The target is the PB1 domain of rat Next to BRCA1 gene 1 protein: QVTLNVTFKNETQSFLVSDPENTTWADVEAMVKVSFDLNTIQIKYLDEENEEISINSQGEYEEALKMANIKQGNQLQMQVHEG

The starting binder is a nanobody, numbered sequentially along its chain: QVQLVETGGGLVQPGGSLRLSCTASGFTFSIYIMNWVRQAPGKGLEWLSGISGNGSLLTYADSVKGRFTISRDNAKNTLYLQMNSLQPDDTAVYFCAKLNGFIVDTGEVRRDNFYWGQGTQVTVSS

In silico complex, binder last:
């Protein structure tokens, strides 16, 4: 239902969220770390104005999913920073 | 004890398809992130795909995206990899892997970060 397009430096990895109500931020964070082979990360998503908004909790993740649904396409553009 | 048994490998022609299975025991399968990795002759391990415990979150390495599909059946404690459009450079031993925690390494997948089985050989050759 929702695609997370996650970019680290110049590499983008797509994560498919087939059941948003049953997907946890902890799972997303773990799988992002695995896919990019990173240890400590900070994840942000981009709003319609391309401003970065941090995600640090399940609640913030759920807010990001709501914005992805409202913005059409059910997509979320996310950026990963080490550290 | 954690045990993972991969099956379904074999010899196929370029463009062919295979479906790999991995049966799991010794742990609560439904709560762990599961992965497929492969090792081509003379090369290191290459991570291919991951799936969350309940199956709601999926991802793929660019090298297999669009050709491979990961899935799981938690009632059967089984992980699957459907492989389509196989090419000779897909030739490898394929492993189902239970990963505990984050891989913290110099950009490579390491064996000591996984519990895995003996693997199943996939050979793509005319």
């Amino acid at each position: 239902q929702v695609t997370l397009n996650v970019t680290f430096k110049n590499e983008t990895q797509s994560f498919l969220v087939s059941d948003p109500e049953n997907t946890t931020w902890a799972d997303v964070e773990a799988m992002v770390k695995v896919s990019f082979d990173l240890n400590t990360i900070q994840i942000k998503y981009l709003d319609e104005e391309n401003e970065e908004i941090s995600i640090n909790s399940q609640g913030e993740y759920e807010e990001a999913l709501k914005m992805a649904n409202i913005k059409q396409g059910n997509q979320l553009q996310m950026q990963v920073h080490e550290g | 004890q954690v045990q993972l048994v991969e099956t379904g490998g074999g010899l196929v022609q370029p463009g062919g398809s295979l479906r790999l299975s991995c049966t799991a025991s010794g742990f609560t399968f439904s709560i762990y992130i599961m992965n497929w990795v492969r090792q081509a002759p003379g090369k290191g391990l290459e991570w291919l795909s991951g799936i969350s415990g309940n199956g709601s979150l999926l991802t793929y390495a660019d090298s297999v995206k669009g050709r491979f599909t990961i899935s799981r059946d938690n009632a059967k404690n089984t992980l699957y990899l459907q492989m389509n459009s196989l090419q000779p450079d897909d030739t490898a031993v394929y492993f189902c892997a239970k990963l505990n925690g984050f891989i913290v390494d110099t950009g490579e997948v390491r064996r000591d970060n996984f519990y895995w089985g003996q693997g199943t050989q996939v050979t793509v050759s005319s």

All structures and outcomes described here are computed rather than measured, so they are plausible but unverified predictions.

## Trial 1

Q: Is there any binding benefit from giving the binder asparagine in place of Ser52 and methionine in place of Leu57?

A: Yes, a large predicted benefit, and both CDR2 substitutions carry forward. Ser52 only grazes the target helix, whereas the longer asparagine rests against its Met31. Met57 keeps most of leucine's largely hydrophobic patch, trading target Asp27 for Phe15. Either substitution could account for the gain.

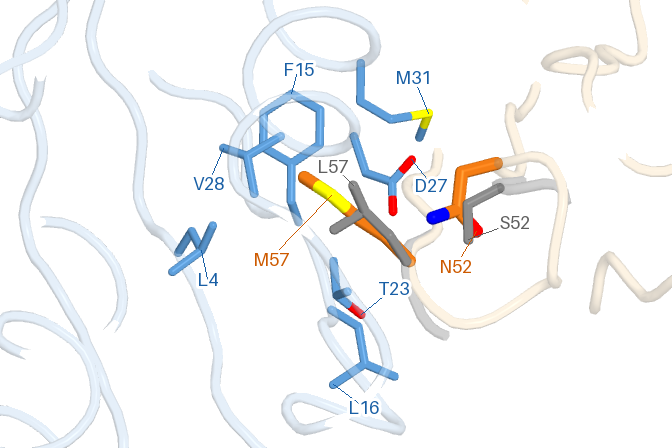
Asparagine in place of Ser52 and methionine in place of Leu57 near target Phe15, Asp27 and Met31, with old side chains gray, new ones orange and target residues blue. Throughout, dashed lines are the polar contacts of just the one model drawn; the discussion ignores those that don't recur across predictions.

## Trial 2

Q: How is affinity affected by methionine in place of the binder's Ile33 and tyrosine in place of Ile51?

A: Predicted affinity falls sharply, and neither is kept. In CDR1, Met33 touches target Ala30 and Met31 as isoleucine does, while CDR2 position 51 stays marginal. Nearby, the binder's Asn52 trades target Met31 for a hydrogen bond to Asp27, Met57 loses target Phe15, and framework Trp47 gains target Val34 and Ser35. These mixed changes do not explain so large a drop.

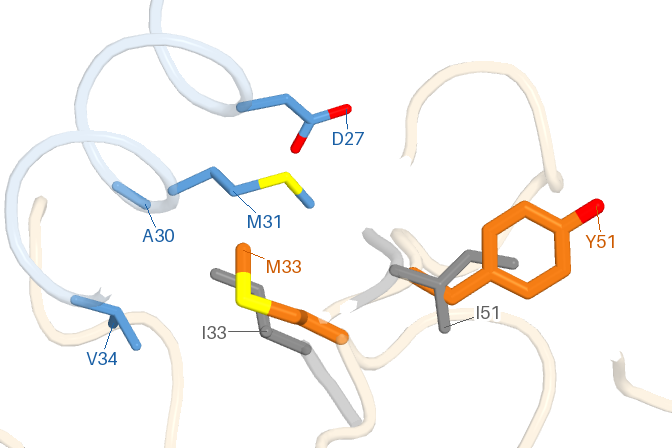
Methionine in place of Ile33 and tyrosine in place of Ile51, with target Ala30 and Met31.

## Trial 3

Q: Do valine in place of the binder's Met57 and threonine in place of Arg110 weaken or strengthen binding?

A: They greatly weaken predicted binding and are dropped. In the best design so far, Met57 reaches target Phe15, Val17, Thr23, Val28 and Met31, and Arg110 in CDR3 lies against target Asn39. The shorter replacements may fail to reach these partners, but the variant cannot be placed reliably on the target.

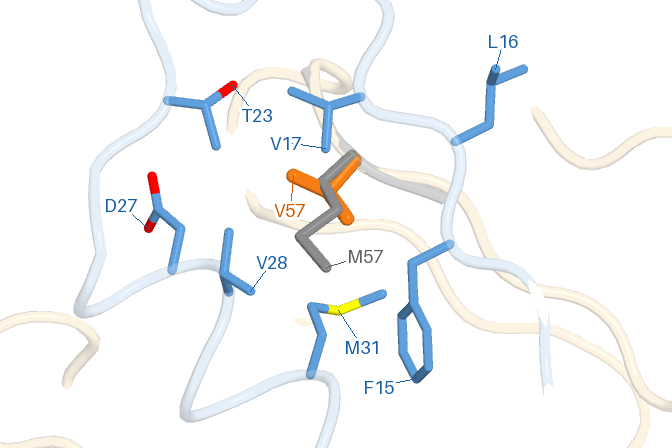
Valine in place of Met57, with target Phe15, Val17, Val28 and Met31.

## Trial 4

Q: Does the binder benefit from leucine in place of Met57, threonine in place of Leu58 and glycine in place of Val104?

A: Yes, a benefit is predicted, making this the best design so far. Leu57 trades target Phe15 back for Asp27. Thr58 keeps the backbone hydrogen bond to target Leu16 without leucine's packing, and CDR3 position 104 has no lasting contact either way.

Elsewhere, the binder's Asn52 leaves target Met31 to hydrogen-bond with Asp27, Trp47 gains target Ser35, and Ile33 loses target Ala30. The new bond may help, but it also appears in trial 2, and no substitution is isolated here.

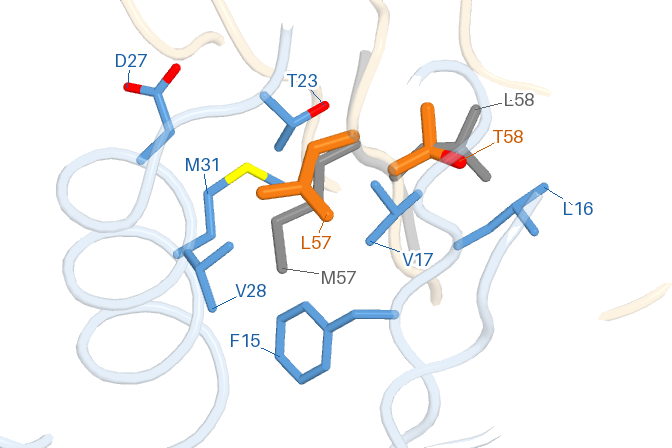
Leucine in place of Met57 and threonine in place of Leu58, with target Leu16, Asp27 and Met31.

## Trial 5

Q: What happens to affinity with histidine in place of the binder's Asn52 and methionine in place of Leu57?

A: Computed affinity drops steeply, so Asn52 and Leu57 stay. No dependable bound arrangement emerges. Since Met57 is tolerated in trial 1, histidine is the likelier cause: its ring may not fit where asparagine's small amide bonds to target Asp27.

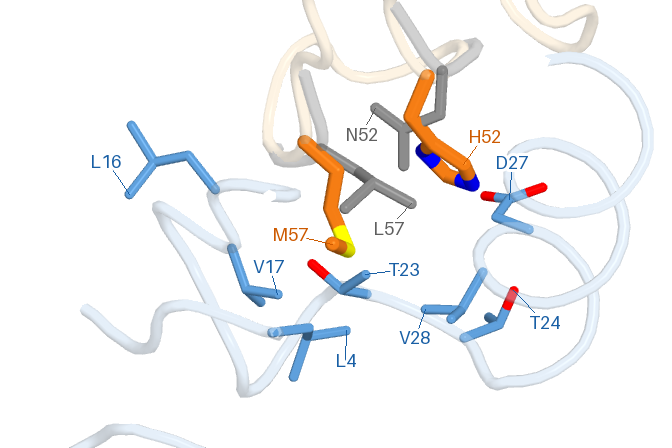
Histidine in place of Asn52 and methionine in place of Leu57, overlaid on the earlier pose beside target Thr23, Asp27 and Val28.

## Trial 6

Q: Is binding weaker or stronger with isoleucine in place of the binder's Asn52, histidine in place of Thr59 and glutamate in place of Phe114?

A: Much weaker, by prediction, and none is kept. Ile52 touches target Asp27 and Met31, but its side chain cannot hydrogen-bond. His59 in CDR2 gains a bond to target Ser35 and loses the one to Ser14's backbone. Glu114 gives up CDR3's aromatic contact with target Val34. The binder also shifts, and framework Tyr60 loses its backbone bond to target Gln13, so several causes are plausible.

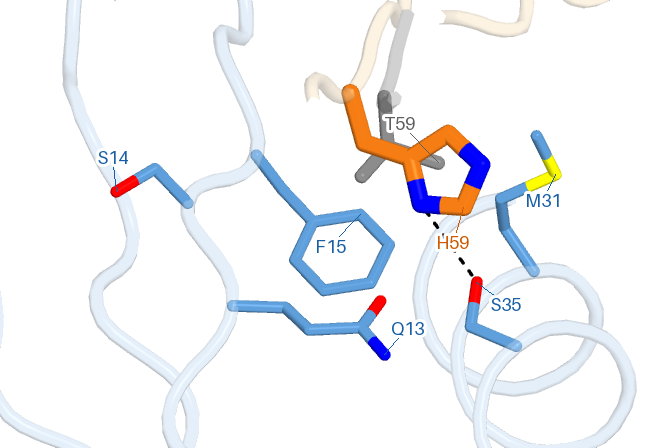
Histidine in place of Thr59, with target Gln13, Ser14, Phe15 and Ser35.

## Trial 7

Q: Does the binder gain anything from leucine in place of Thr58, tyrosine in place of Thr59 and phenylalanine in place of Val109?

A: No, the set is a predicted liability and is dropped. Leu58 adds packing against target Leu16, and Phe109 in CDR3 keeps valine's contacts with target Ala30 and Lys33. Tyr59 reaches target Ser35 but loses the bond to Ser14's backbone, while the binder's Tyr60 and Trp47 lose target Gln13 and Ser35 respectively. A ring at 59 may disturb the fit along the target strand.

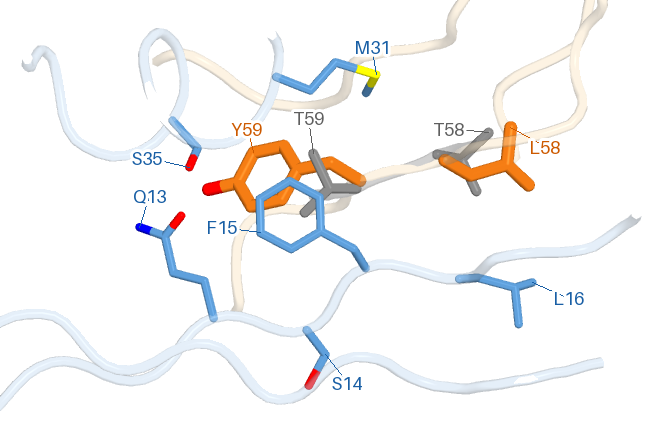
Leucine in place of Thr58 and tyrosine in place of Thr59, with target Gln13, Ser14, Leu16 and Ser35.

## Trial 8

Q: How does affinity respond to aspartate in place of the binder's Asn52 and lysine in place of Arg110?

A: Modelled affinity decreases greatly, and neither carries forward. Aspartate resembles asparagine in shape but cannot donate the hydrogen bond to target Asp27, and their like charges probably repel. That bond disappears, Lys110 fails to keep arginine's contact with target Asn39, and the binder changes position.

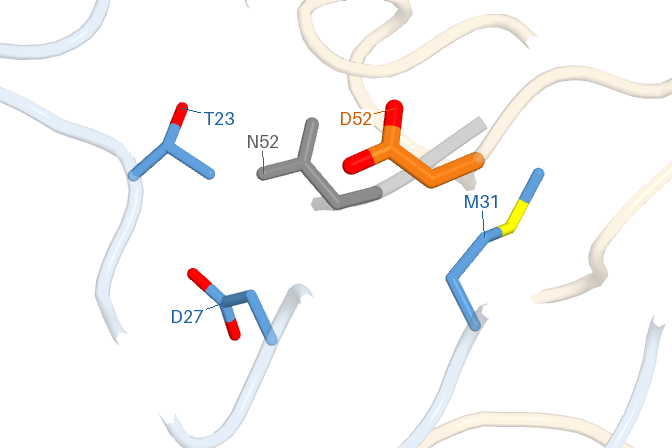
Aspartate in place of Asn52, with target Thr23, Asp27 and Met31.

## Trial 9

Q: Do isoleucine in place of the binder's Val109 and leucine in place of Arg111 weaken or strengthen binding?

A: They weaken predicted binding, so the best design so far stands. Ile109 still meets target Ala30 and Lys33. Arg111 hydrogen-bonds to the backbone of target Val34 and Ser35, near the helix end, and lies against Asp37. Leucine cannot make those bonds and hardly reaches the site, which is the likelier cost. The binder's Arg110 also loses target Asn39.

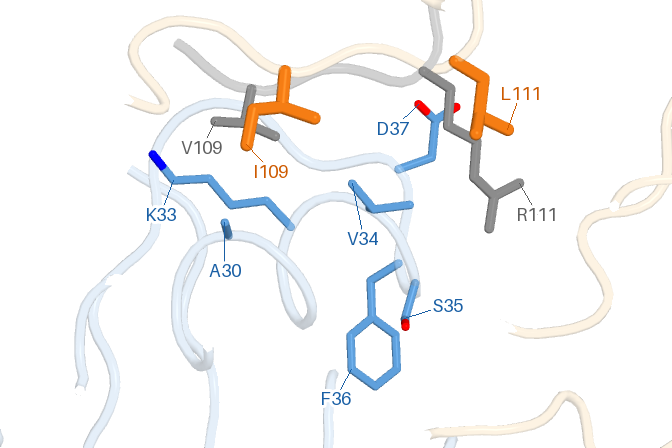
Isoleucine in place of Val109 and leucine in place of Arg111, with target Lys33, Val34, Ser35 and Asp37.

## Trial 10

Q: Is there a benefit from histidine in place of the binder's Ser56 and tryptophan in place of Phe114?

A: None. The pair is a computed liability and is set aside. His56 in CDR2 keeps the backbone bonding to target Ser18 and adds a side-chain bond there, but loses serine's bond to target Thr23. Trp114 still covers target Val34. The binder's Asn52 and Arg110 lose packing against target Asp27 and Asn39 respectively, suggesting that the added bulk unsettles the fit.

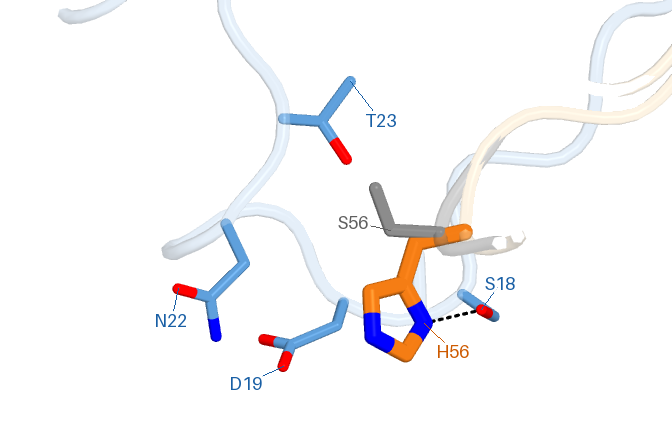
Histidine in place of Ser56, with target Ser18, Asp19 and Thr23.

## Trial 11

Q: What is the effect on affinity of isoleucine in place of the binder's Leu57 and phenylalanine in place of Leu99?

A: Affinity is expected to decrease, and both leucines stay. Ile57 trades target Val17 for Phe15, while Phe99 in CDR3, although larger, only brushes the target's Val34, which leucine packs against. The binder's Asn52 also loses its bond to target Asp27. Shape seems to matter here as well as hydrophobicity.

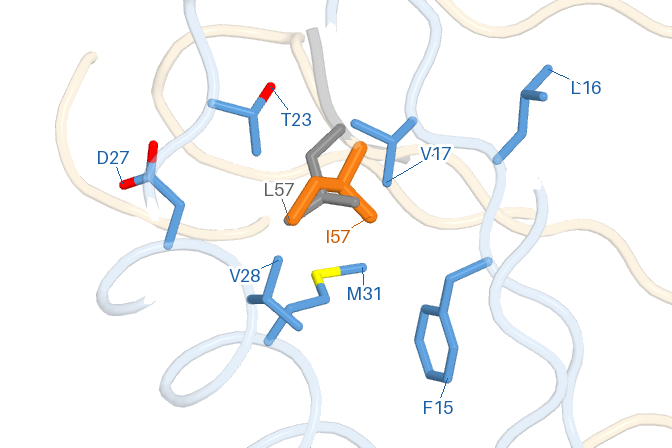
Isoleucine in place of Leu57, with target Phe15, Val17, Asp27 and Met31.

## Trial 12

Q: Does binding weaken or strengthen with aspartate in place of the binder's Asn35 and phenylalanine in place of Leu57?

A: It weakens greatly in the prediction, and neither is retained. Phe57 adds target Phe15 and Leu16 to leucine's contacts, but the binder's Thr59 and Tyr60 lose their hydrogen bonds to the target strand at Gln13 and Ser14. The ring may wedge the chains apart. Position 35 in CDR1 remains barely in reach of target Val34, though its new charge could carry a separate cost.

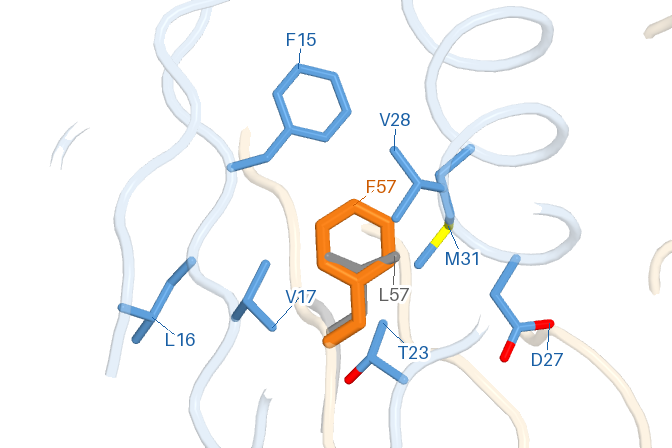
Phenylalanine in place of Leu57, with target Phe15, Leu16, Val17 and Met31.

## Trial 13

Q: Does the binder benefit from proline in place of Phe102, tyrosine in place of Glu108 and proline in place of Val109?

A: No clear benefit or harm is predicted, and the best design so far stands. Pro102 gives up contact with target Ala26 and Ala30, and Pro109 with target Ala30 and Lys33. Position 108 only skims target Asn39 either way. These CDR3 contacts may contribute little, or something else may offset their loss.

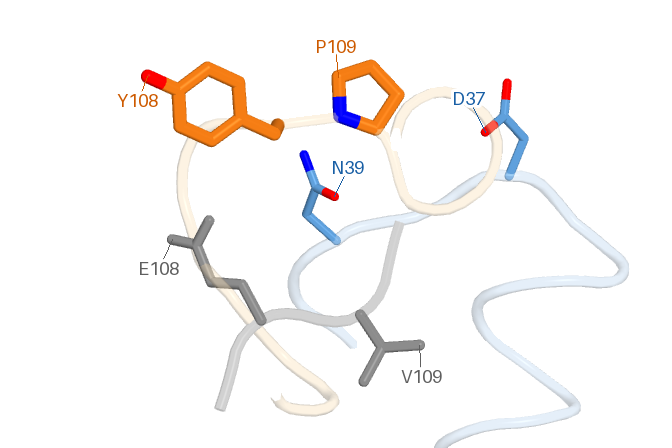
Tyrosine in place of Glu108 and proline in place of Val109 near target Asp37 and Asn39, with the old binder overlaid on the new pose.

## Trial 14

Q: How does affinity change with aspartate in place of the binder's Gly55 and glycine in place of Ser56?

A: Predicted affinity falls a long way, and both are discarded. The variant has no trustworthy placement. Glycine at 56 removes the hydroxyl that bonds to target Thr23. Gly55 scarcely meets target Ser18, but aspartate there could strain the CDR2 turn or repel target Asp19.

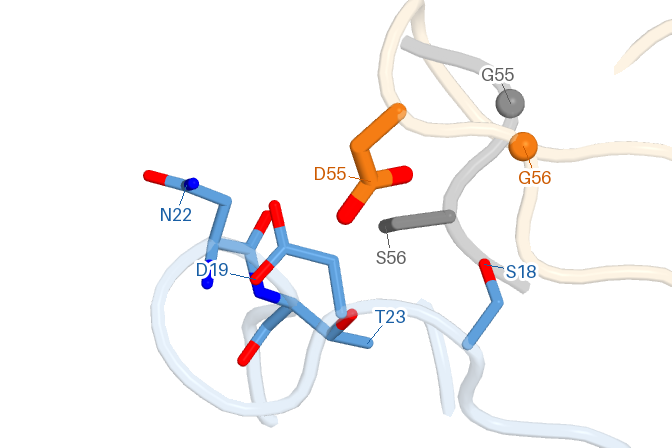
Aspartate in place of Gly55 and glycine in place of Ser56, overlaid on the earlier pose beside target Ser18, Asp19 and Thr23.

## Trial 15

Q: Do tyrosine in place of the binder's Ile33, threonine in place of Asn35 and threonine in place of Gly50 weaken or strengthen binding?

A: They severely weaken modelled binding, and none is kept. Beforehand, Ile33 rests on target Met31, while Asn35 and Gly50 lightly touch target Val34 and Met31 respectively. Extra bulk at 33 and 50 may crowd the target helix, but the variant's position is too uncertain to confirm this.

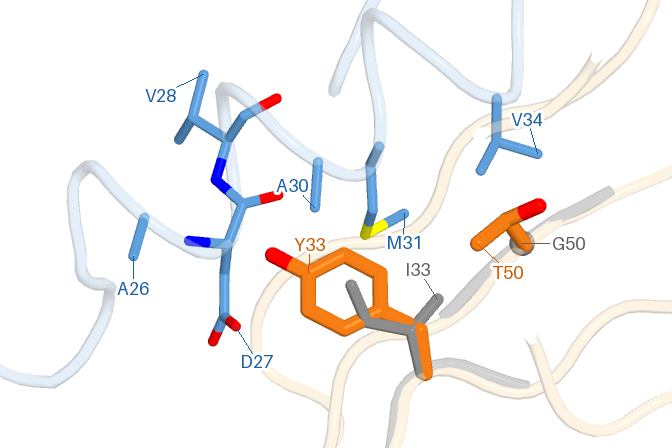
Tyrosine in place of Ile33 and threonine in place of Gly50, overlaid on the earlier pose beside target Ala30, Met31 and Val34.

## Trial 16

Q: Is anything gained from isoleucine in place of the binder's Thr58 and glutamine in place of Thr59?

A: No, they are a large predicted liability and are dropped. Ile58 preserves the backbone bond to target Leu16. Gln59 bonds to target Gln13 and Ser35 but loses Ser14's backbone, and the binder's Tyr60 and Trp47 again lose target Gln13 and Ser35. Trials 6 and 7 show the same losses, suggesting that longer side chains at 59 spoil the strand contact.

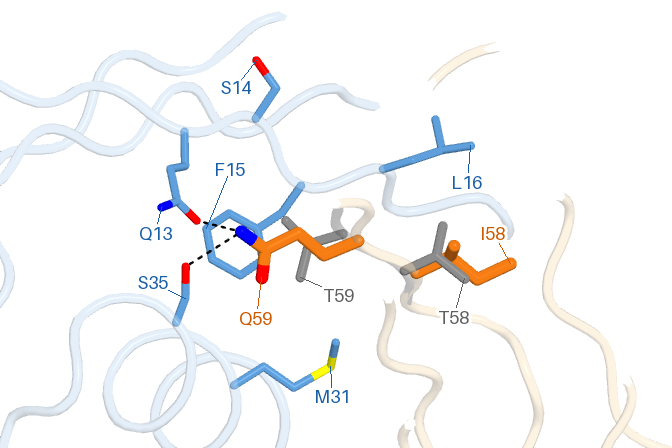
Isoleucine in place of Thr58 and glutamine in place of Thr59, with target Gln13, Ser14, Leu16 and Ser35.

## Trial 17

Q: What do leucine in place of the binder's Thr58 and proline in place of Val109 do to affinity?

A: Predicted affinity increases, and both carry forward. Leu58 keeps the backbone bond to target Leu16 and adds hydrophobic packing against it. Pro109 retains target Ala30 but not Lys33. Elsewhere, the binder's Ile33 gains target Asp27, and framework Lys65 loses its bond to target Ser14. The added leucine contact is a plausible reason for the gain, though neither substitution is tested alone.

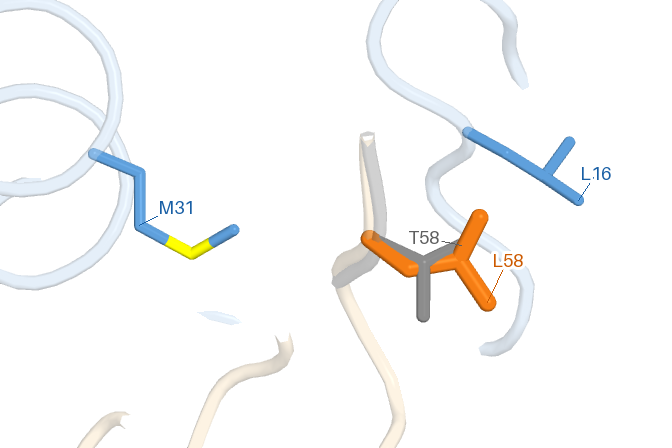
Leucine in place of Thr58, with target Leu16 and Met31.

## What the predictions favor

The design from trial 17 ranks best overall, far above the start, and its interface is confidently predicted. It differs from the start by asparagine in place of Ser52, glycine in place of Val104 and proline in place of Val109.

Its sequence is: QVQLVETGGGLVQPGGSLRLSCTASGFTFSIYIMNWVRQAPGKGLEWLSGINGNGSLLTYADSVKGRFTISRDNAKNTLYLQMNSLQPDDTAVYFCAKLNGFIGDTGEPRRDNFYWGQGTQVTVSS

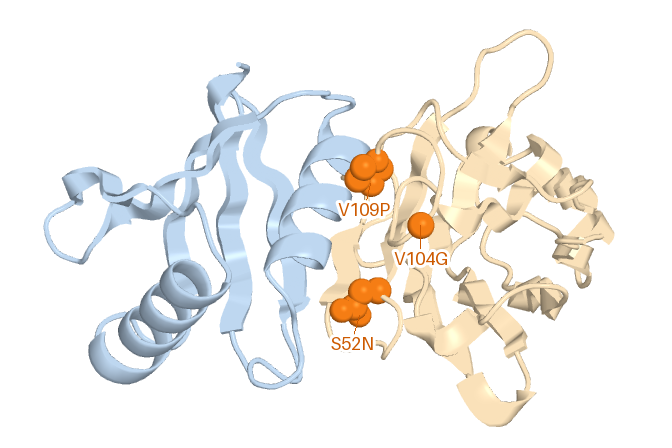
The whole final complex, with the target pale blue, the binder pale orange and side chains that differ from the start as orange spheres.

The predictions favor a CDR2 that follows the target strand while reaching onto the neighboring helix. Asn52 donates a hydrogen bond to target Asp27, and the small hydroxyl side chains of Ser56 and Thr59 bond to target Thr23 and to Gln13 and Ser14 respectively. Leucine at 57 fills the patch around target Val28 and Met31, with methionine also tolerated. Position 58 pairs its backbone with target Leu16, and leucine adds packing there.

Along the helix, they favor hydrophobic binder residues: Ile33 against target Met31, and Trp47, Leu99 and Phe114 around target Val34. The binder's Arg111 supplies hydrogen bonds at the helix end, and Arg110 meets target Asn39. Binder positions 102, 104, 108 and 109 appear more forgiving.

Because substitutions always come in groups, the warnings are inferences. The predictions disfavor an acid, ring or hydrophobe at binder position 52, beta-branched or aromatic residues at 57, longer side chains at 59, added bulk around 33, 50 and 51, changes to the Gly55–Ser56 turn, and loss of arginine at 110 or 111. Above all, they disfavor gaining new contacts at the cost of the hydrogen bonds along the target strand.